Antibody Fv variants modelled against a Paenibacillaceae WGR domain-containing protein

The target was a WGR domain-containing protein from Paenibacillaceae, possibly a single domain of it: MMSIKYRNTCSDIEILVKHEESDAVAPYRVNIQSSKNPLSFGNNLASYDSEEQAVKTAEKLCGYYAAAKSNGYYMKGKAFTKPDCEDIEIADVLERDLNEDQFNSLLNRQSIEG

The starting Fv comprised a heavy chain (HC) and a light chain (LC), each numbered sequentially: VH: QVQLVQSGAEVKKPGSSVKVSCKASGGTISNYRYSWVRQAPGQGLEYLGYIFPLLDTTNYNEKFKGRVTITADKSTSTAYMELSSLRSEDTAVYYCARKGASDVNSKYGLTVWGQGTMVTVSS VL: DVVMTQSPLSLPVTLGQPASISCRSSQSLLDSDGDNELNWFQQRPGQSPRRLIYKGSNRVSGVPDRFSGSGSGTDFTLKISRVEAEDVGVYYCMQTEHYPFTFGQGTKLEIK

All structures and binding outcomes were predictions drawn from modelled interfaces, and none was measured.

Histidine in place of both HC Arg33 and HC Ala101 was strongly disfavored by the calculation, so the starting design remained the template. In CDR-H1, Arg33 had made a salt bridge and a backbone hydrogen bond to target Glu86 and bonded to the backbone of target Asp87, whereas Ala101 only grazed target Asp84. The variant could not be placed reliably. Losing arginine's charge and reach was the likely cause, although neither replacement was tested alone.

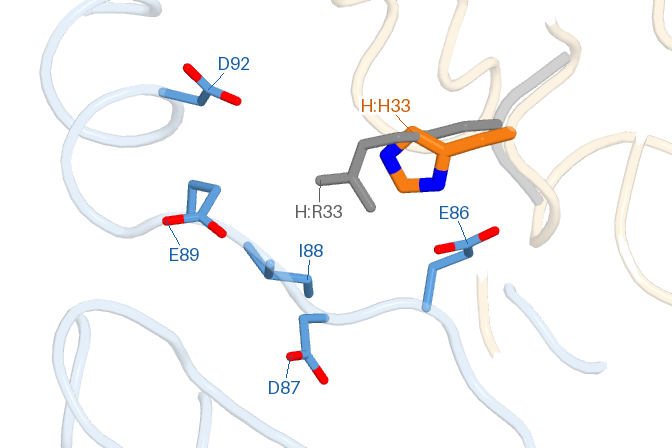
Histidine in place of HC Arg33, overlaid on the template pose near target Glu86 and Asp87, with the old side chain gray, the new one orange and target residues blue. Each close-up shows one of several predicted models, with close polar atoms joined by dashes; the text follows the consensus of the predictions, so the two can differ.

Threonine in place of HC Ser30, with lysine in place of LC Tyr99, strengthened the modelled interaction, and this variant became the template. Neither residue at HC position 30 touched the target consistently. In CDR-L3, the tyrosine had also been unengaged, but the lysine formed a salt bridge with target Glu89. That charge pair plausibly explained the gain, though the two contributions were not separated.

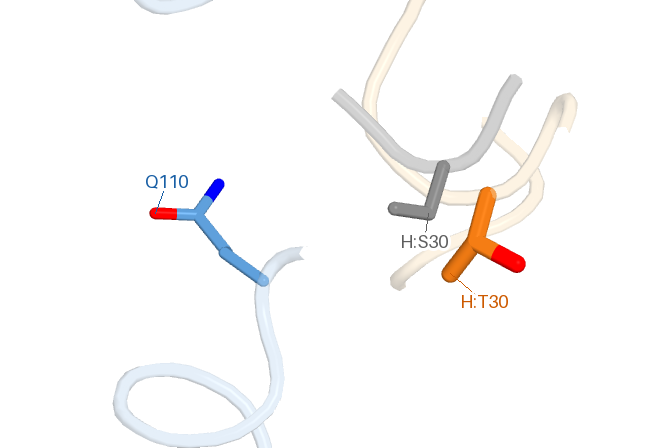
Threonine in place of HC Ser30, near target Gln110.

Glycine in place of HC Asp56 and lysine in place of HC Val104 left the prediction about level, and the template was kept. Before and after, HC position 56 only brushed target Arg96 and HC position 104 only brushed target Asp84. The added lysine thus made no salt bridge, and the one between LC Lys99 and target Glu89 disappeared.

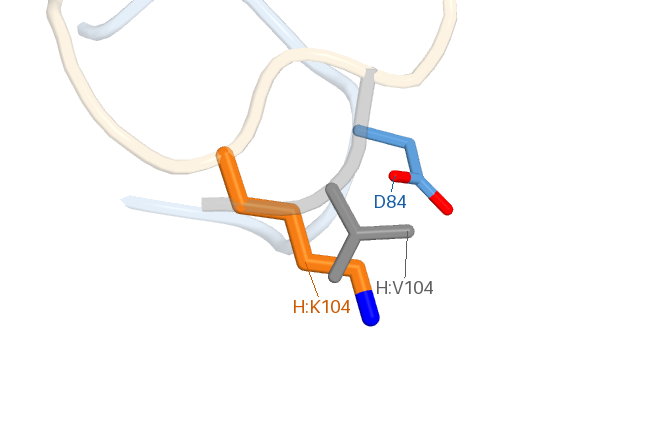
Lysine in place of HC Val104, near target Asp84.

Alanine in place of HC Gly100 was neither favored nor disfavored, and was not retained. Neither residue made lasting contact from this CDR-H3 position, suggesting that the extra methyl group was accommodated but had nothing to bind. Elsewhere, HC Thr57 came to rest against target Arg96.

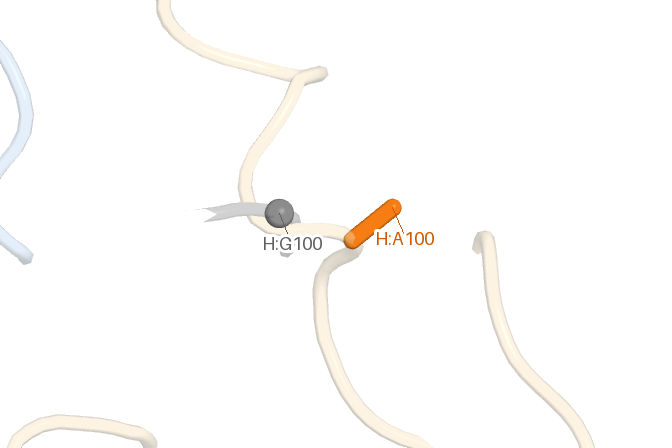
Alanine in place of HC Gly100, with no target residue close enough to show.

With tryptophan in place of LC Asp33, the modelled interaction hardly changed, and the template stood. The CDR-L1 aspartate had both packed against target Lys76 and paired with its charge; tryptophan kept only the packing. The LC Lys99 salt bridge also lapsed, while HC Thr57 gained contact with target Arg96. A broad aromatic surface may have compensated for the missing charge.

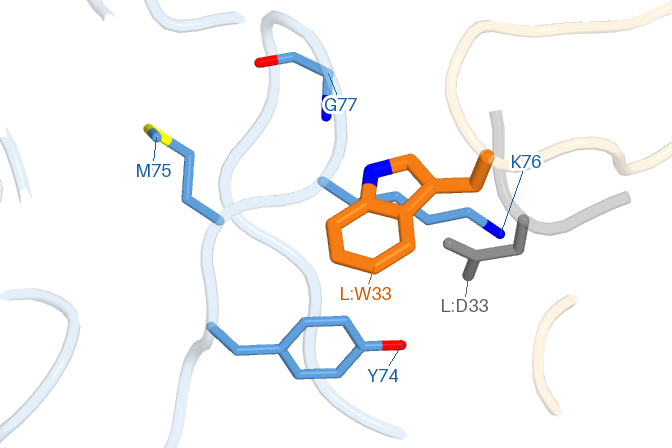
Tryptophan in place of LC Asp33, beside target Tyr74, Met75, Lys76 and Gly77.

Asparagine in place of both HC Tyr108 and LC Asp33 made little computed difference and was not carried forward. Tyr108 had hydrogen-bonded to target Glu89, whereas the shorter asparagine merely skimmed target Glu86. LC Asn33 stayed against target Lys76, exchanging the salt bridge for a hydrogen bond to the backbone of target Gly77. These losses and gains may have offset one another.

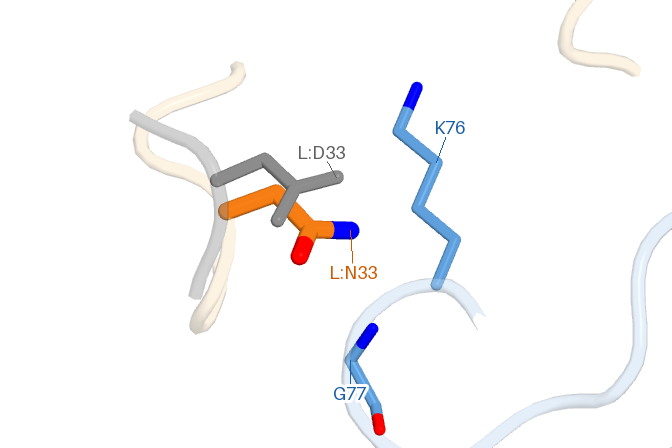
Asparagine in place of LC Asp33, near target Lys76 and Gly77, with the template overlaid on the variant's pose.

Glutamate in place of HC Leu55 made the modelled interaction far weaker. This CDR-H2 leucine had lain against target Asp92 while its backbone hydrogen-bonded to target Arg96. No dependable pose emerged for the variant, so the cause could only be inferred: a nonpolar contact was removed, and the new carboxylate may also have been repelled by Asp92.

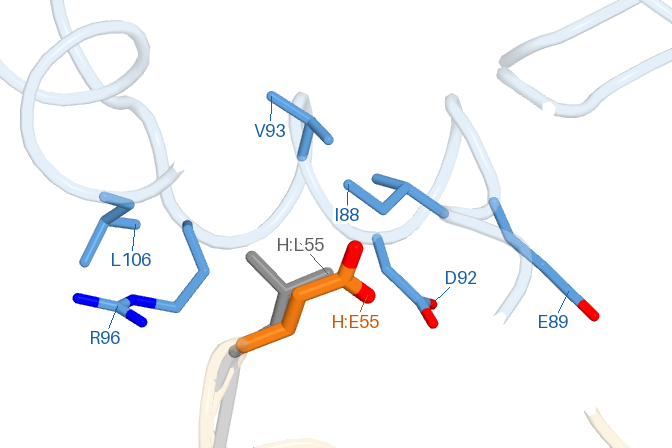
Glutamate in place of HC Leu55, overlaid on the template pose among target Ile88, Asp92, Arg96 and Leu106.

Valine in place of HC Ala101, together with aspartate in place of LC Val60, had no appreciable predicted effect, and neither was adopted. The alanine's faint contact with target Asp84 vanished, and LC position 60 remained unengaged. HC Phe52 gained packing against target Ile88, while HC Thr57 left target Asp92 and LC Lys99 lost its salt bridge. Both replaced positions appeared peripheral.

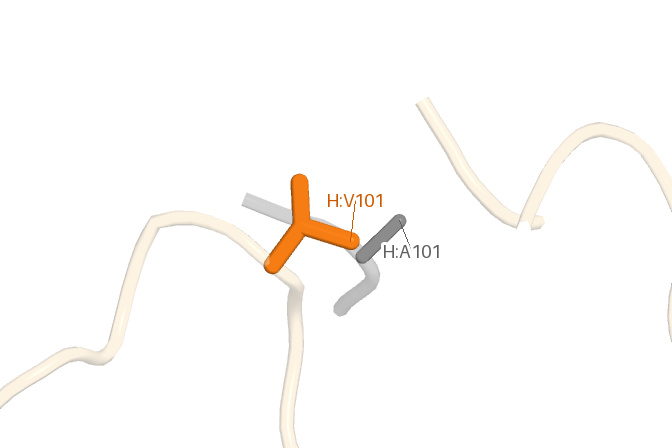
Valine in place of HC Ala101, with no target residue near enough to draw.

Glutamine in place of HC Leu55 and tyrosine in place of HC Asp103 were heavily disfavored by the calculation. Leu55 had engaged target Asp92 and Arg96, Asp103 had scarcely reached target Asp84, and the variant gave no trustworthy pose. Because glutamine is neutral, loss of the hydrophobic leucine fitted both position 55 variants better than repulsion alone, although the bulky tyrosine could have contributed.

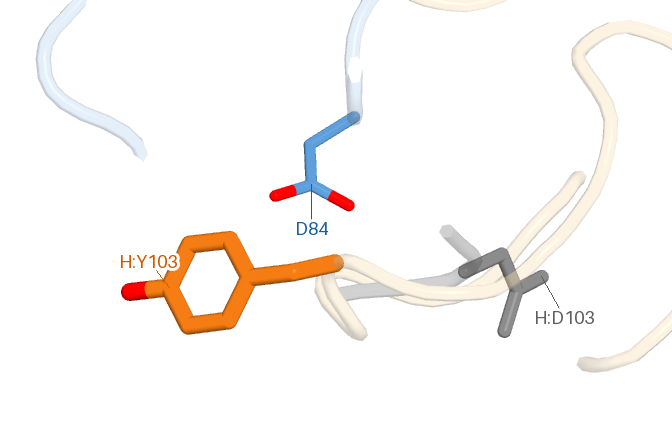
Tyrosine in place of HC Asp103, overlaid on the template pose near target Asp84.

Glycine in place of HC Arg98, combined with isoleucine in place of HC Val104, weakened the modelled interaction. Direct contacts did not explain this: position 98 had no stable partner, and position 104 remained marginal to target Asp84. However, HC Lys99 lost its packing against target Glu86 and the CDR-H2 contacts rearranged, with HC Tyr50 newly hydrogen-bonding to target Asp92. Glycine at the base of CDR-H3 may have loosened that loop.

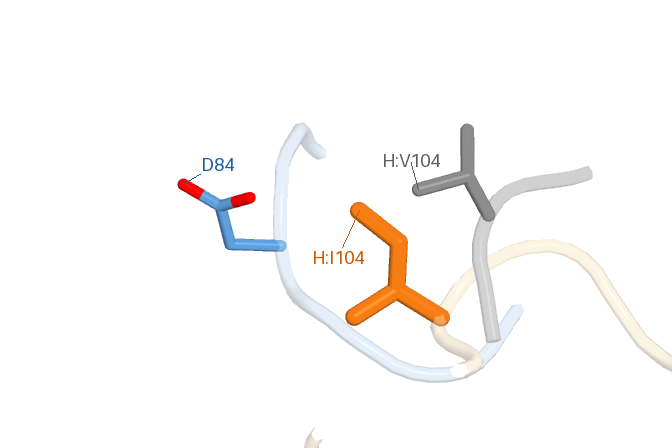
Isoleucine in place of HC Val104, near target Asp84, with the template overlaid on the variant's pose.

Tyrosine in place of HC Phe52 was disfavored by the calculation. Either ring rested against target Glu86, but the variant lacked the salt bridge from LC Lys99 to target Glu89. Other variants had lost that bridge without penalty, so it was an incomplete explanation. The added hydroxyl may have been poorly accommodated.

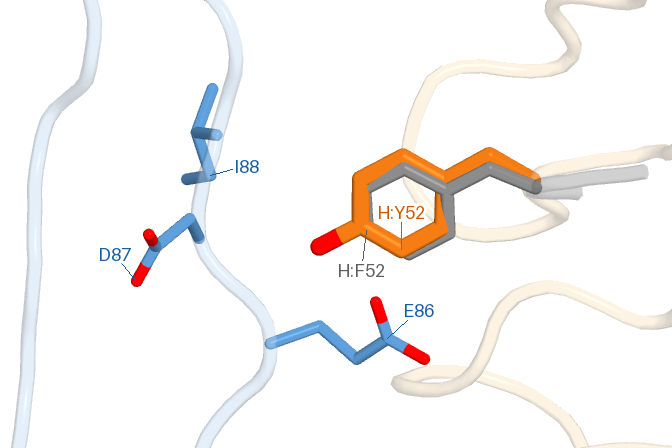
Tyrosine in place of HC Phe52, beside target Glu86, Asp87 and Ile88.

With serine in place of HC Arg33 and isoleucine in place of HC Leu54, the modelled interaction became much weaker. Serine still hydrogen-bonded to target Glu86 but lacked arginine's salt bridge, packing and bond to the target Asp87 backbone. Isoleucine kept leucine's contacts with target Ile88 and Gln110 but lost Leu106. The pose shifted, breaking the bond from HC Tyr108 to target Glu89. Both variants lacking Arg33 fared badly, which implicated the arginine without isolating it.

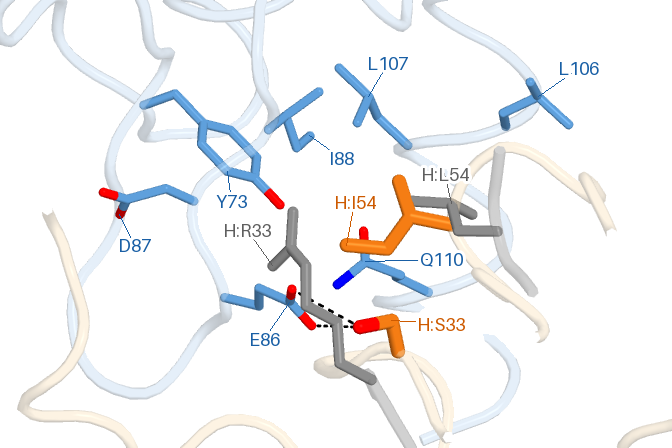
Isoleucine in place of HC Leu54 and serine in place of HC Arg33, with target Glu86, Asp87, Ile88, Leu106 and Gln110.

Arginine in place of HC Lys99 was favored by the calculation and entered the template, joining HC Thr30 and LC Lys99. The CDR-H3 lysine had packed against target Glu86. Arginine preserved this and added a hydrogen bond to the backbone of target Cys85, probably because its guanidinium group reaches farther and offers more donors. HC Thr30 and Thr57 also gained packing against target Glu113 and Arg96, respectively, while HC Leu54 left target Leu106.

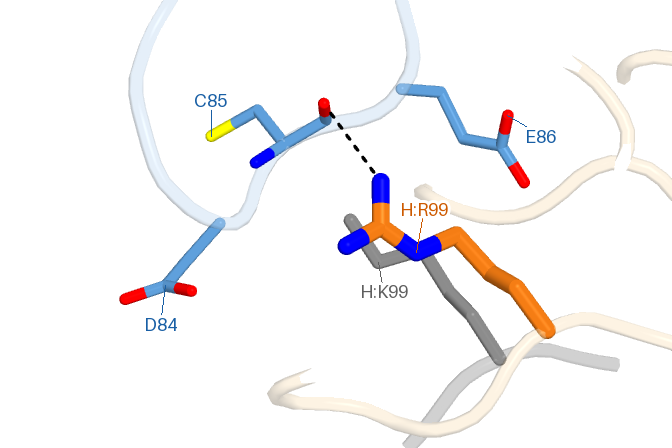
Arginine in place of HC Lys99, beside target Asp84, Cys85 and Glu86.

Threonine in place of HC Tyr34 left the modelled interaction essentially as it was, and the template was unchanged. Neither side chain held on to the target. Small adjustments elsewhere apparently balanced out, including a new hydrogen bond from HC Tyr32 to the backbone of target Gly114 and lost packing between HC Thr57 and target Arg96.

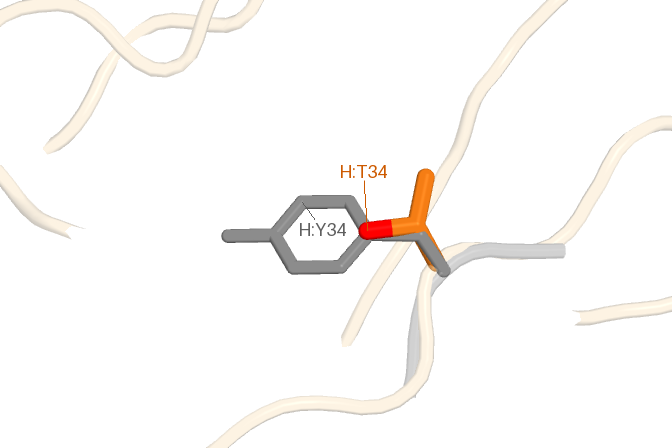
Threonine in place of HC Tyr34, with no target residue within drawing distance.

Glycine in place of HC Arg99 gave a weaker modelled interaction. Without a side chain, the position lost its hydrogen bond to target Cys85 and kept only a glancing contact with target Glu86. HC Phe52 moved from Glu86 to target Ile88, and HC Thr30 and Asn31 lost interactions with target Glu113 and Gln110. The arginine therefore seemed to support contacts beyond its own.

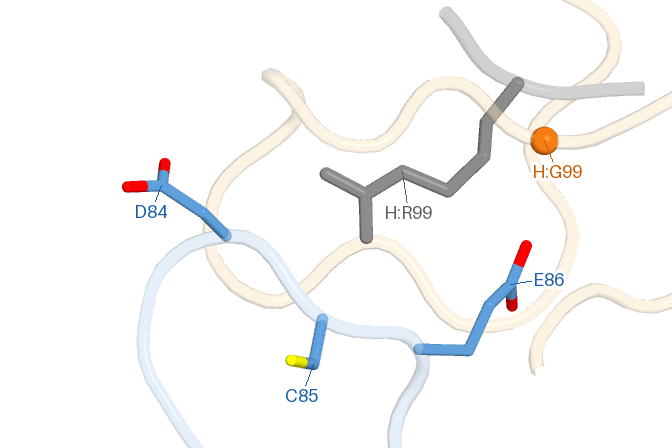
Glycine in place of HC Arg99, near target Asp84, Cys85 and Glu86.

Lysine in place of HC Phe52 was sharply disfavored by the calculation. The phenyl ring had lain against target Glu86, and the variant yielded no credible pose. A positive charge might have seemed suited to a neighboring glutamate, but this result and the tyrosine variant together suggested a preference for a flat, nonpolar side chain.

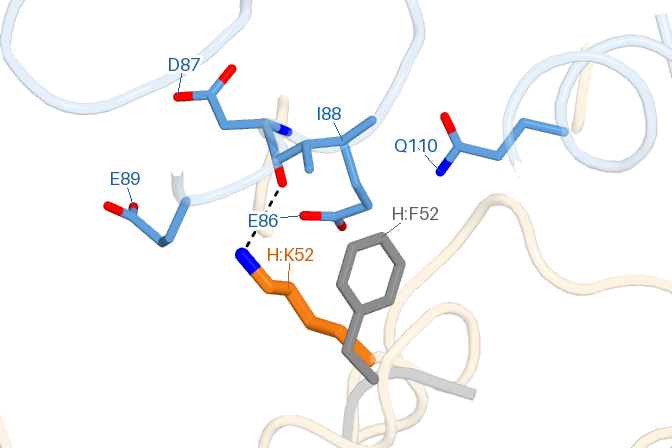
Lysine in place of HC Phe52, with target Glu86, Asp87, Ile88, Glu89 and Gln110.

The best design overall carried threonine in place of HC Ser30, arginine in place of HC Lys99 and lysine in place of LC Tyr99. Its modelled interaction was far stronger than that of the starting Fv, and its interface was predicted with moderate confidence. Its sequence was: VH: QVQLVQSGAEVKKPGSSVKVSCKASGGTITNYRYSWVRQAPGQGLEYLGYIFPLLDTTNYNEKFKGRVTITADKSTSTAYMELSSLRSEDTAVYYCARRGASDVNSKYGLTVWGQGTMVTVSS VL: DVVMTQSPLSLPVTLGQPASISCRSSQSLLDSDGDNELNWFQQRPGQSPRRLIYKGSNRVSGVPDRFSGSGSGTDFTLKISRVEAEDVGVYYCMQTEHKPFTFGQGTKLEIK

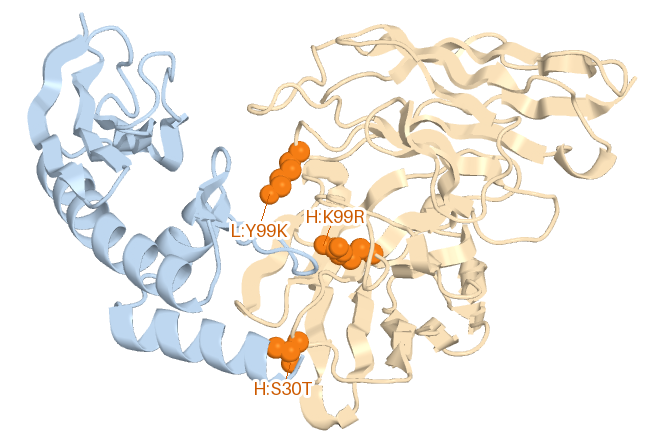
The whole final complex, with the target pale blue, the binder pale orange and side chains differing from the start as orange spheres.

Overall, the predictions favored long, positively charged side chains directed at the target's acidic loop from Asp84 to Glu89. HC Arg33 and HC Arg99 converged on target Glu86 and hydrogen-bonded to the backbone on either side, with the evidence for Arg99 resting on single replacements. LC Lys99 paired with target Glu89, although that bridge was intermittent and its benefit was not separated from that of HC Thr30, which bonded to target Glu113 in the final model. Nonpolar residues were preferred in CDR-H2, namely phenylalanine at HC position 52 and leucine at 55, while HC Asn31 and Leu54 engaged target Gln110.

The calculation argued against shortening HC Arg33 or Arg99, introducing polarity or charge at HC positions 52 and 55, and, less certainly, placing glycine at HC position 98. LC position 33 tolerated neutral residues that still packed against target Lys76, and the replacements tried at HC positions 34, 56, 100, 101 and 104 brought no predicted gain. Positive charge appeared useful only where it could reach a partner without displacing nonpolar packing.